# Reading an antibody interface with acyl carrier protein

The target is an acyl carrier protein from Sphingomonadaceae, and the binder is an antibody Fv with a heavy and a light chain. Every structure here is a model, and every effect on binding is a computed prediction rather than a measurement.

Target sequence: MTPADRTRRILREHLGVDAEQLTDDAHLADDLGADSLDPVELALAVEDEFSITVTDDETAACTTVGDWIKLVEGRVG

Starting design: VH: EVQLVESGGGLVQPGGSLRLSCAASGFTSSFGLMHWVRQAPGKGLEWVASIFAKISMTYYADSVKGRFTISADTSKNTAYLQMNSLRAEDTAVYYCARSAGRRGFEYWGQGTLVTVSS VL: DIQMTQSPSSLSASVGDRVTITCRASQSINNGLAWYQQKPGKAPKLLIYSASKLASGVPSRFSGSRSGTDFTLTISSLQPEDFATYYCQQRYNGVFTFGQGTKVEIK

In silico complex, binder last:
């Protein structure tokens, strides 16, 4: 699976949403129902899956599905 | 197979202390929340405390704040609940549980009984 | 904090009945609601997560739904093994509150 596919899987499984809802412009909070705990847990899941470090500032900047995908793609090259 | 095993329950006097342990095994992910949930005899479930073990971020129910401390040792895959200033109303079976994301508490231990009585 | 009001406290039903249990959250929790089944002397078992998603290995007669802050667990055709106590649980910003439970008994 591509890094983007793996990232979408993490988001789908973590947020409990359908794959069709995971458009790149979908907002985690507004469109997908994330609360303040979800970004923290998503960052930990992404760090574990890709063996990368995600800072608090980077987590806060990832407000959409596309933001997370771009973060991961920029790190795993 | 995934397993959570609680230990450390027993009889303790009011005002006393007790430390519970929850040993986790068989998990393929190093992330997620560990939880303590208690159930008094004949009563419902009450969430007590949670920890993100990897970053030691903790959450407590109001009923136990200042008296209970949740902690973890990631090298042993073990979570702990330090219970101080125990009261009779703390008498319960204490369950350990684990969750990932919005999937709820998917894994539970068998429970350990704490009795607070003079 | 968020209060969960679960109703009814108990109900009696026959095998084959459709059973409905409700939880109301005192404020929005989005889809952060789970349902659990507990039999005497056993740990709870997850049934439904994210309001409506069926947990692994759970029979399809169980379903969950949401309307605003009102959440419903439905058992479409009650089976003998479904007599148990059911709990809802909210997840919101690091708080994991359970409802008080609903005992389902055989009529």

Numbering runs sequentially along each chain, without an antibody numbering scheme. Binder residues are labelled heavy or light, and unlabelled residues belong to the target.

The starting design sits against an acidic helix and its neighbouring loops. Heavy Phe31, Phe52, Ile55 and Tyr59 cover a nonpolar strip made of Leu37, Val40, Leu44 and Ala45. Heavy Arg102 reaches between His14 and Gly33 and pairs with Asp38, while light Arg91 forms salt bridges with Asp35, Asp38 and Glu41. Light Asn93 hydrogen bonds to Asp35 and Ser36. At the edges, heavy Lys54 pairs with Glu47 and light Lys53 with Asp18.

Each mutant is compared with the baseline, the best design up to that point.

## 1. Heavy 102 and light 92

Changing heavy arginine 102 to lysine and light tyrosine 92 to leucine is predicted to strengthen binding. In CDR-H3, lysine does what arginine did: it bonds backbone to backbone with His14, rests against Leu15, hydrogen bonds to the Gly33 backbone and pairs with Asp38. In CDR-L3, light 92 only grazes Asp35 with either side chain.

Elsewhere, heavy Arg103 gains a salt bridge with Glu13, and light Ser50 meets Gly16. These additions may explain the gain, but neither replacement can be credited alone. Both enter the baseline.

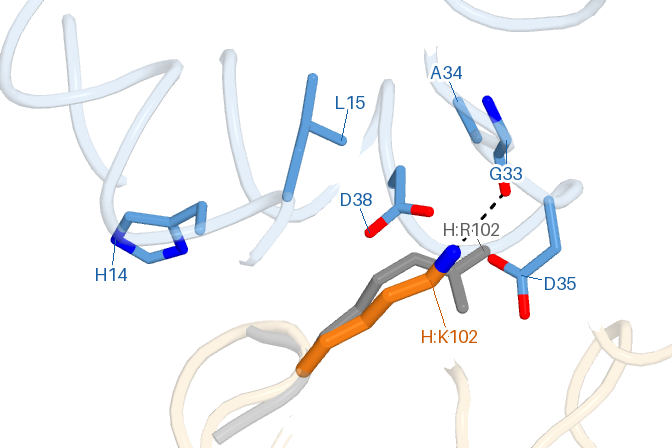
Heavy arginine 102 to lysine beside His14, Leu15, Gly33, Ala34, Asp35 and Asp38, with the old side chain gray, the new one orange and target residues blue. Only one of the repeated predictions is pictured each time, with dashes for its possible hydrogen bonds; the text counts only contacts that most of the models share.

## 2. Heavy 29 and 102

With heavy serine 29 to valine and heavy lysine 102 to methionine, predicted affinity decreases sharply. The mutant cannot be placed reliably, so its contacts are unknown. Heavy Ser29, in CDR-H1, only brushed Asp48, whereas heavy Lys102 was closely engaged. Methionine has a similar length but no charge to offer Asp38, a plausible cause, although the valine may contribute. Neither is kept.

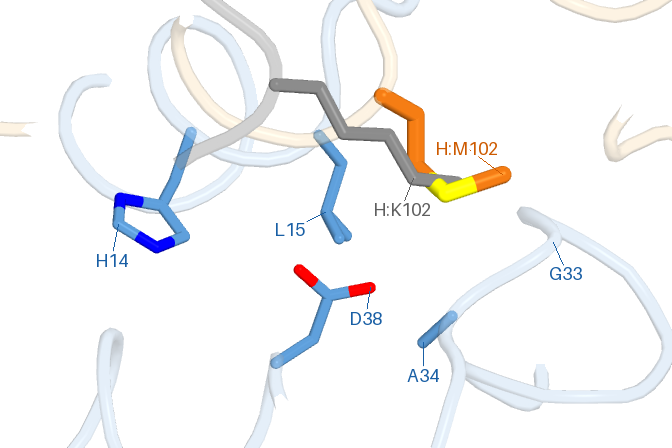
Heavy lysine 102 to methionine, with His14, Leu15, Gly33, Ala34 and Asp38.

## 3. Light 93

Light asparagine 93 to lysine is predicted to weaken binding greatly. This CDR-L3 asparagine hydrogen bonds to Ser36 and, through the backbone, to Asp35. Lysine loses those bonds and hardly meets either residue. A positive charge might seem suited to an acidic target, but this spot appears to need the geometry of a short polar side chain. Asparagine stays.

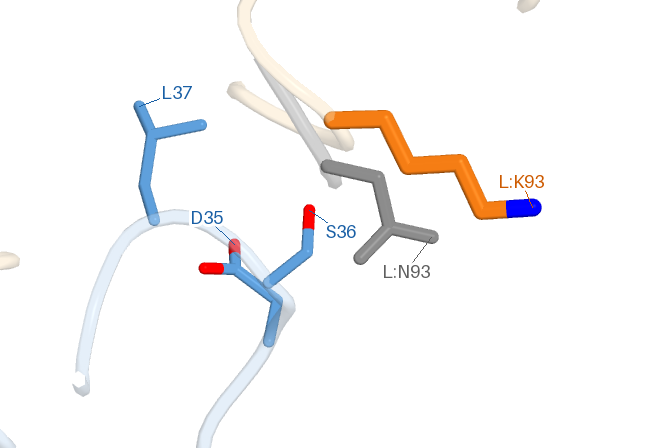
Light asparagine 93 to lysine, with Asp35, Ser36 and Leu37.

## 4. Heavy 59 and light 94

Heavy tyrosine 59 to phenylalanine, together with light glycine 94 to proline, brings a large decrease in predicted affinity. Locally, little changes: heavy 59 in CDR-H2 still lies against Leu37, and light 94 still just skims it.

Farther away, heavy Lys102 gains a salt bridge with Asp35, but the pairs of heavy Lys54 with Glu47 and heavy Arg103 with Glu13 disappear, as does a hydrogen bond from light Asn31 to the Leu15 backbone. Proline may constrain CDR-L3 unfavorably, though the missing hydroxyl could also matter. The baseline stands.

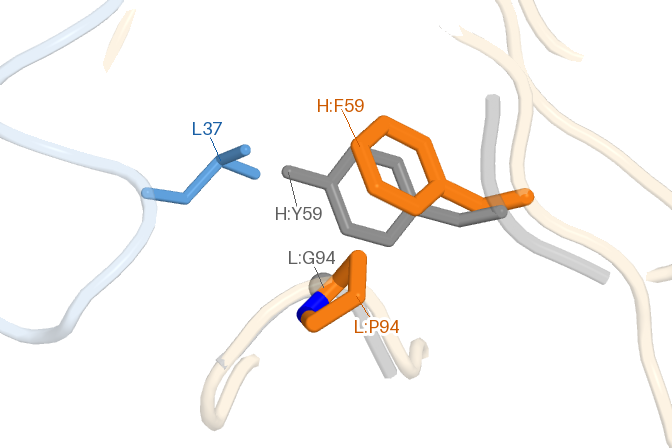
Heavy tyrosine 59 to phenylalanine and light glycine 94 to proline, with Leu37.

## 5. Heavy 31

When heavy phenylalanine 31 goes to tyrosine, predicted affinity increases. Although the phenylalanine touched the target in the starting design, it has no consistent contact in the baseline. Tyrosine lies along Glu41, Leu44, Ala45 and Asp48. A ring with a polar tip plausibly suits this nonpolar patch bordered by acids.

Heavy Arg103 also settles against Glu13, while heavy Lys102 loses its salt bridge with Asp38. The tyrosine is carried forward.

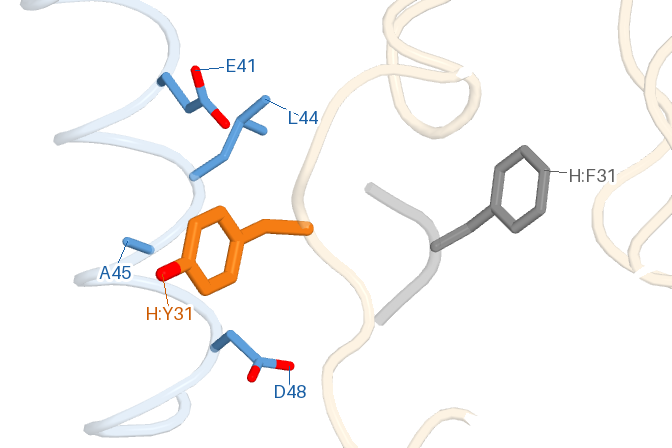
Heavy phenylalanine 31 to tyrosine, with Glu41, Leu44, Ala45 and Asp48, the old binder laid onto the new pose.

## 6. Heavy 29 and 59, light 50

This mutant combines heavy serine 29 to glycine, heavy tyrosine 59 to leucine and light serine 50 to proline, and is predicted to weaken binding severely. Each position keeps its neighbour: heavy 29 stays marginally near Asp48, heavy 59 against Leu37, and light 50, in CDR-L2, against Gly16.

The binder as a whole shifts, however. Despite some new contacts, heavy Ile55 leaves Leu44, and the backbone bonds of heavy Gly101 to Glu41 and heavy Lys102 to His14 break. Altered loop shapes may be responsible, but no single replacement can be blamed. None is retained.

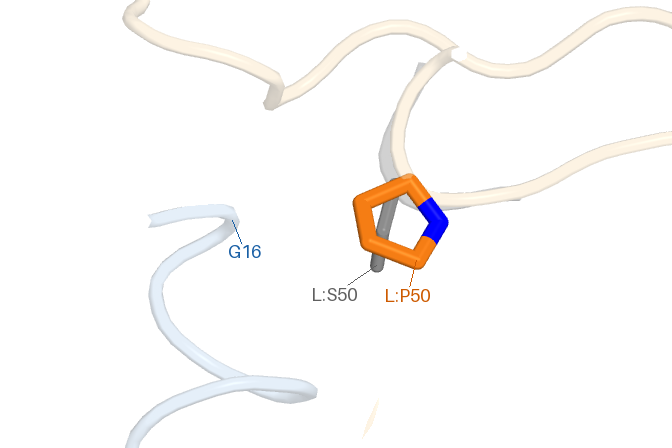
Light serine 50 to proline, with Gly16, the old binder laid onto the new pose.

## 7. Heavy 101

Predicted affinity decreases steeply with heavy glycine 101 to histidine. The glycine, in CDR-H3, hydrogen bonds to Glu41 through its backbone. Histidine gives up that bond and leans against His14, and the binder moves. Light Asn30 loses Gly33, light Asn31 loses the Leu15 backbone, and heavy Arg103 no longer rests against Glu13. Having no side chain probably lets the loop approach this closely, and glycine remains.

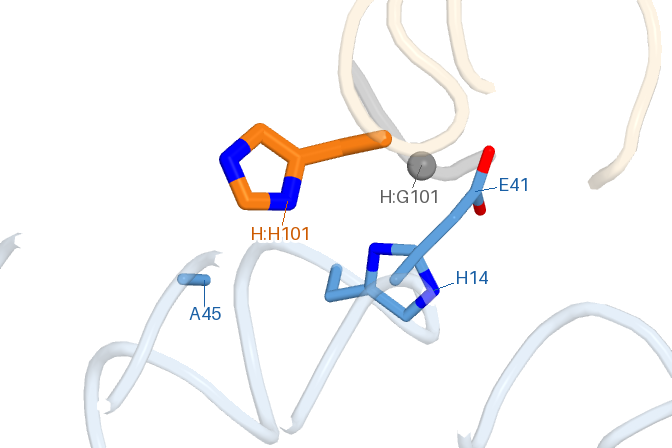
Heavy glycine 101 to histidine, with His14, Glu41 and Ala45.

## 8. Heavy 99

Heavy serine 99 to glycine leaves predicted affinity essentially unchanged. Both residues, at the base of CDR-H3, have only glancing contact with Glu41, so the serine hydroxyl seems to add little. Heavy Lys102 regains its salt bridge with Asp38 without evident benefit. The baseline keeps serine.

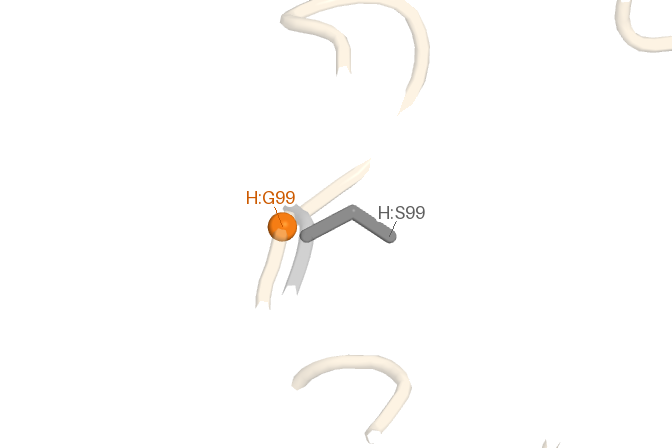
Heavy serine 99 to glycine, with no target residue close enough to be drawn.

## 9. Heavy 52 and light 50

Together, heavy phenylalanine 52 to tyrosine and light serine 50 to glutamine are predicted to weaken binding greatly. In CDR-H2, tyrosine keeps Val40, Glu41 and Leu44 and adds a hydrogen bond to Glu41, but loses Leu37. Glutamine stays against Gly16 and adds a bond to the Leu15 backbone.

Meanwhile, heavy Lys102 recovers Asp38, but both it and light Asn30 lose hold of Gly33. The larger side chains may gain their hydrogen bonds at the expense of the surrounding fit. Both are dropped.

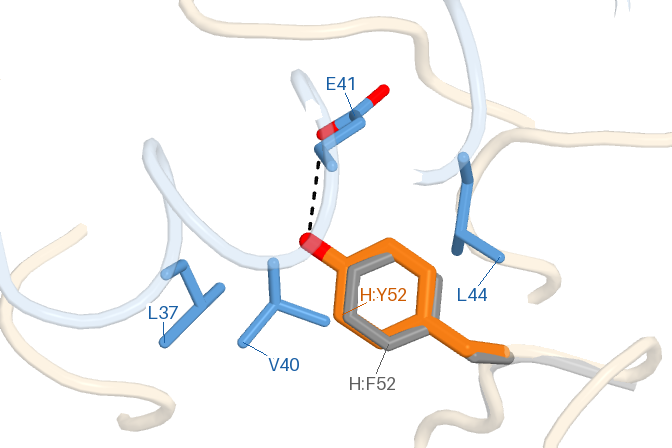
Heavy phenylalanine 52 to tyrosine, with Leu37, Val40, Glu41 and Leu44.

## 10. Heavy 31

With heavy tyrosine 31 to aspartate, predicted affinity decreases. Aspartate still touches Leu44 and Ala45 and finds a hydrogen bond to His14, but it covers less of the helix and brings a negative charge close to Asp48. Repulsion and the loss of the ring probably outweigh the new bond. Tyrosine stays.

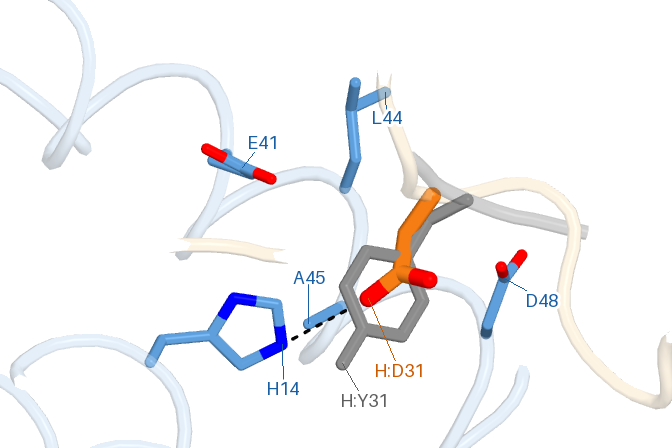
Heavy tyrosine 31 to aspartate, with His14, Glu41, Leu44, Ala45 and Asp48.

## 11. Heavy 103

Heavy arginine 103 to lysine makes little difference to predicted binding. This CDR-H3 lysine still lies against Glu13 but lacks arginine's salt bridge, while heavy Lys102 pairs with Asp38 again. Either the changes offset each other or the Glu13 bridge is worth little. Arginine is retained.

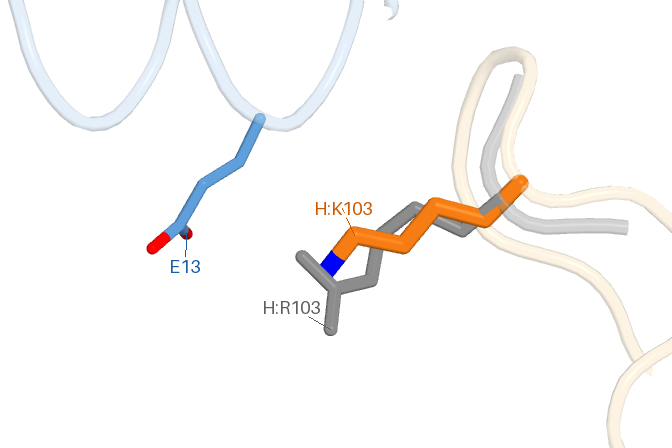
Heavy arginine 103 to lysine, with Glu13.

## 12. Heavy 31

Changing heavy tyrosine 31 to arginine is predicted to weaken binding. Arginine forms a salt bridge with Asp48 but abandons Glu41, Leu44 and Ala45. Since both charge signs fare worse than tyrosine, covering the helix surface appears more valuable here than pairing with its acid. The baseline is unchanged.

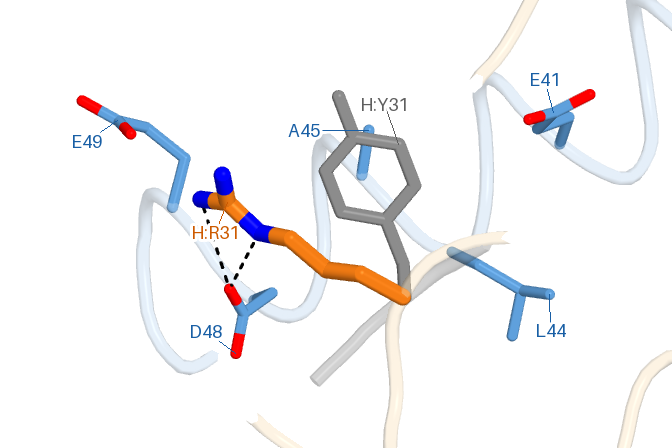
Heavy tyrosine 31 to arginine, with Glu41, Leu44, Ala45, Asp48 and Glu49.

## 13. Heavy 31, 101 and 102

Heavy tyrosine 31 to glutamate, glycine 101 to asparagine and lysine 102 to histidine together produce a large decrease in predicted affinity. No dependable binding arrangement emerges, so any explanation rests on the old contacts. Glutamate could repel Asp48, asparagine could crowd the backbone approach to Glu41, and histidine is shorter than lysine and mostly neutral. Their effects cannot be separated, and none is kept.

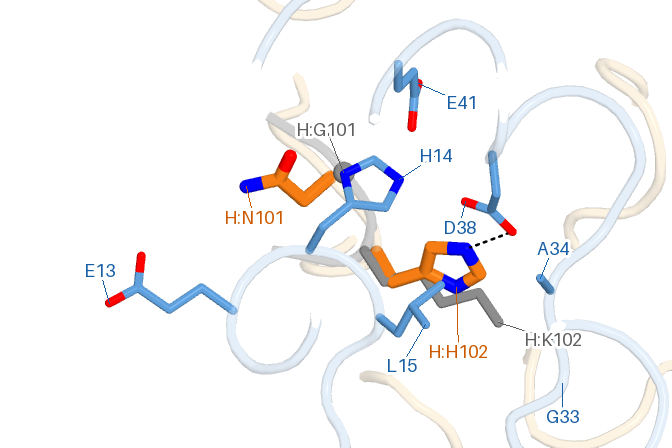
Heavy lysine 102 to histidine and glycine 101 to asparagine, with Glu13, His14, Leu15, Gly33, Ala34, Asp38 and Glu41.

## 14. Light 93

For light asparagine 93 to tyrosine, predicted affinity decreases sharply. Like lysine, tyrosine forfeits the hydrogen bonds to Asp35 and Ser36 and makes only slight contact. Two very different side chains lose the same bonds, which suggests that the compact amide fits this loop specifically. Asparagine remains.

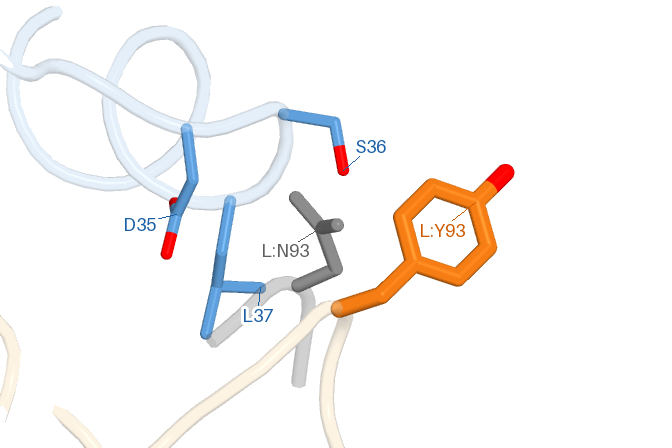
Light asparagine 93 to tyrosine, with Asp35, Ser36 and Leu37.

## 15. Heavy 31, 52 and 102

Heavy tyrosine 31 to histidine, phenylalanine 52 to leucine and lysine 102 to arginine are together predicted to strengthen binding. Histidine loses Glu41 but keeps a ring over Leu44 and Ala45 and hydrogen bonds to Asp48. Leucine holds Glu41 and Leu44 while releasing Leu37 and Val40.

Arginine preserves the contacts with His14, Leu15 and Gly33 and adds salt bridges to Asp35 and Asp38, plausibly because its broad guanidinium group can span both acids. Heavy Lys54 also gains Asp48. The credit cannot be divided, and all three enter the baseline, restoring the original heavy Arg102.

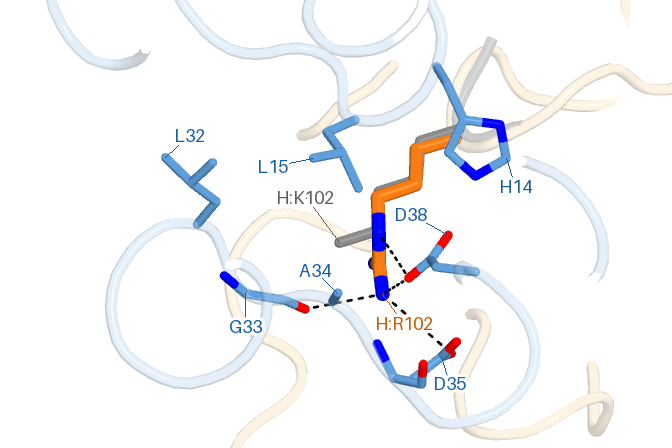
Heavy lysine 102 to arginine, with His14, Leu15, Leu32, Gly33, Ala34, Asp35 and Asp38.

## 16. Heavy 102 and light 30

Changing heavy arginine 102 to glycine and light asparagine 30 to glycine is predicted to weaken binding severely. Heavy 102 keeps only its backbone bond to His14, losing Leu15, Gly33 and both aspartates. Light 30, in CDR-L1, loses Gly33 too. Across the interface, heavy Ser30, His31 and Lys54 lose their bonds to Asp48, suggesting that the grip around Gly33 steadies distant contacts. Neither glycine is adopted.

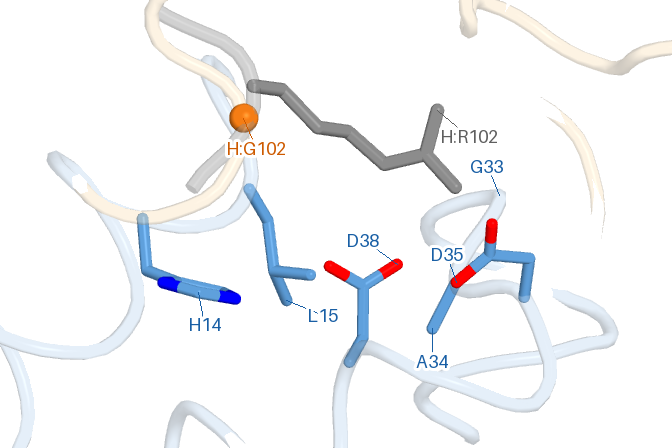
Heavy arginine 102 to glycine, with His14, Leu15, Gly33, Ala34, Asp35 and Asp38.

## 17. Heavy 57, 102 and 103

With heavy methionine 57 to glutamate, arginine 102 to glycine and arginine 103 to methionine, predicted affinity decreases greatly. Heavy 57, in CDR-H2, loses Val40, heavy 102 again retains only the His14 bond, and heavy 103 loses its hydrogen bond to the Glu13 backbone. Light Asn31 and Lys53 also lose contacts around Gly16.

Removing two positive charges and adding a negative one probably suits this acidic surface poorly. The replacement shared with the previous mutant makes heavy 102 a suspect without isolating it. The baseline stands.

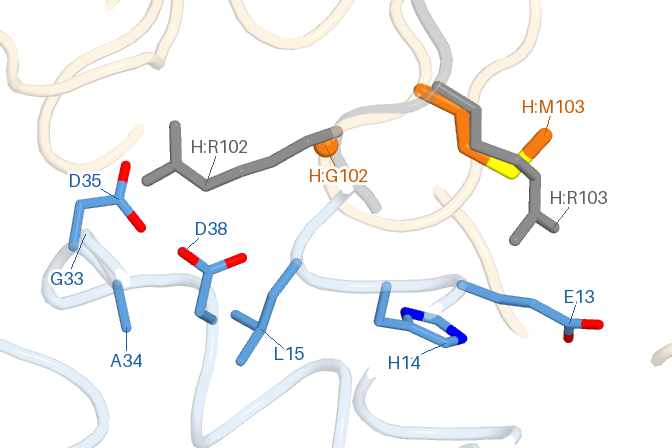
Heavy arginine 102 to glycine and arginine 103 to methionine, with Glu13, His14, Leu15, Gly33, Ala34, Asp35 and Asp38.

## 18. Heavy 100

Predicted affinity holds roughly level with heavy alanine 100 to leucine. Either CDR-H3 side chain merely skims Glu41, so the extra bulk finds no new target surface. Heavy Lys54 loses its salt bridge with Glu47 at no evident cost. Alanine stays.

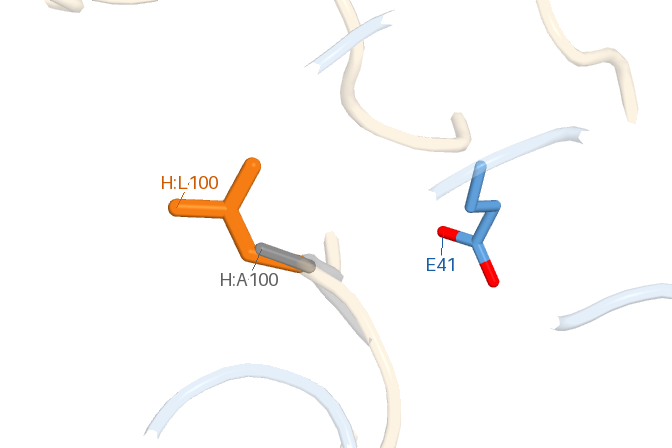
Heavy alanine 100 to leucine, with Glu41.

## The resulting design

The best design is mutant 15, which has a confidently modelled interface and is predicted to bind much more strongly than the starting design. Its net replacements are heavy phenylalanine 31 to histidine, heavy phenylalanine 52 to leucine and light tyrosine 92 to leucine.

Final design: VH: EVQLVESGGGLVQPGGSLRLSCAASGFTSSHGLMHWVRQAPGKGLEWVASILAKISMTYYADSVKGRFTISADTSKNTAYLQMNSLRAEDTAVYYCARSAGRRGFEYWGQGTLVTVSS VL: DIQMTQSPSSLSASVGDRVTITCRASQSINNGLAWYQQKPGKAPKLLIYSASKLASGVPSRFSGSRSGTDFTLTISSLQPEDFATYYCQQRLNGVFTFGQGTKVEIK

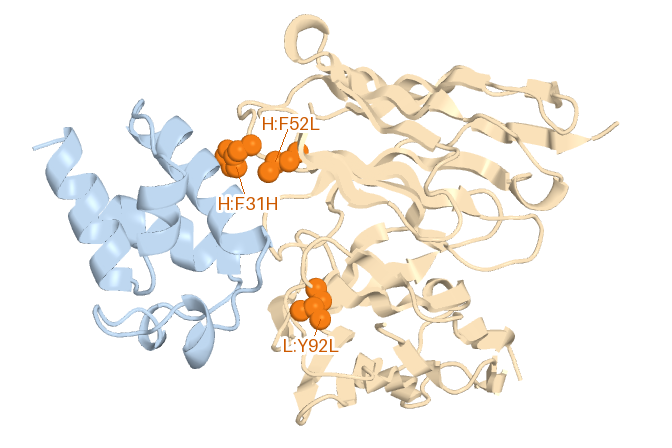
The whole final complex, with the target pale blue, the binder pale orange and side chains that differ from the start as orange spheres.

## What this target wants

The predictions favor positive side chains facing the cluster of Asp35, Asp38 and Glu41. Light Arg91 serves it, though that position is never varied. Heavy 102 suits arginine or lysine, long enough to lie against Leu15 and reach Gly33. Every mutant with another residue there fares much worse, although each carries other replacements too.

The clearest single-position preferences are glycine at heavy 101, for its backbone approach to Glu41, and asparagine at light 93, for Asp35 and Ser36. Heavy 31 favors a ring with a polar group, tyrosine or histidine, over Leu44 and Ala45. In the best design, heavy Leu52, Ile55, Met57 and Tyr59 cover the nonpolar strip. Heavy 99, 100 and 103 tolerate the single replacements tried but gain nothing from them.

The predictions argue against enlarging heavy 101 or light 93, placing an acid near Asp48, and trading helix coverage at heavy 31 for a salt bridge. They also suggest caution with proline in the light loops. On this target, a new contact appears to help only when the surrounding fit survives.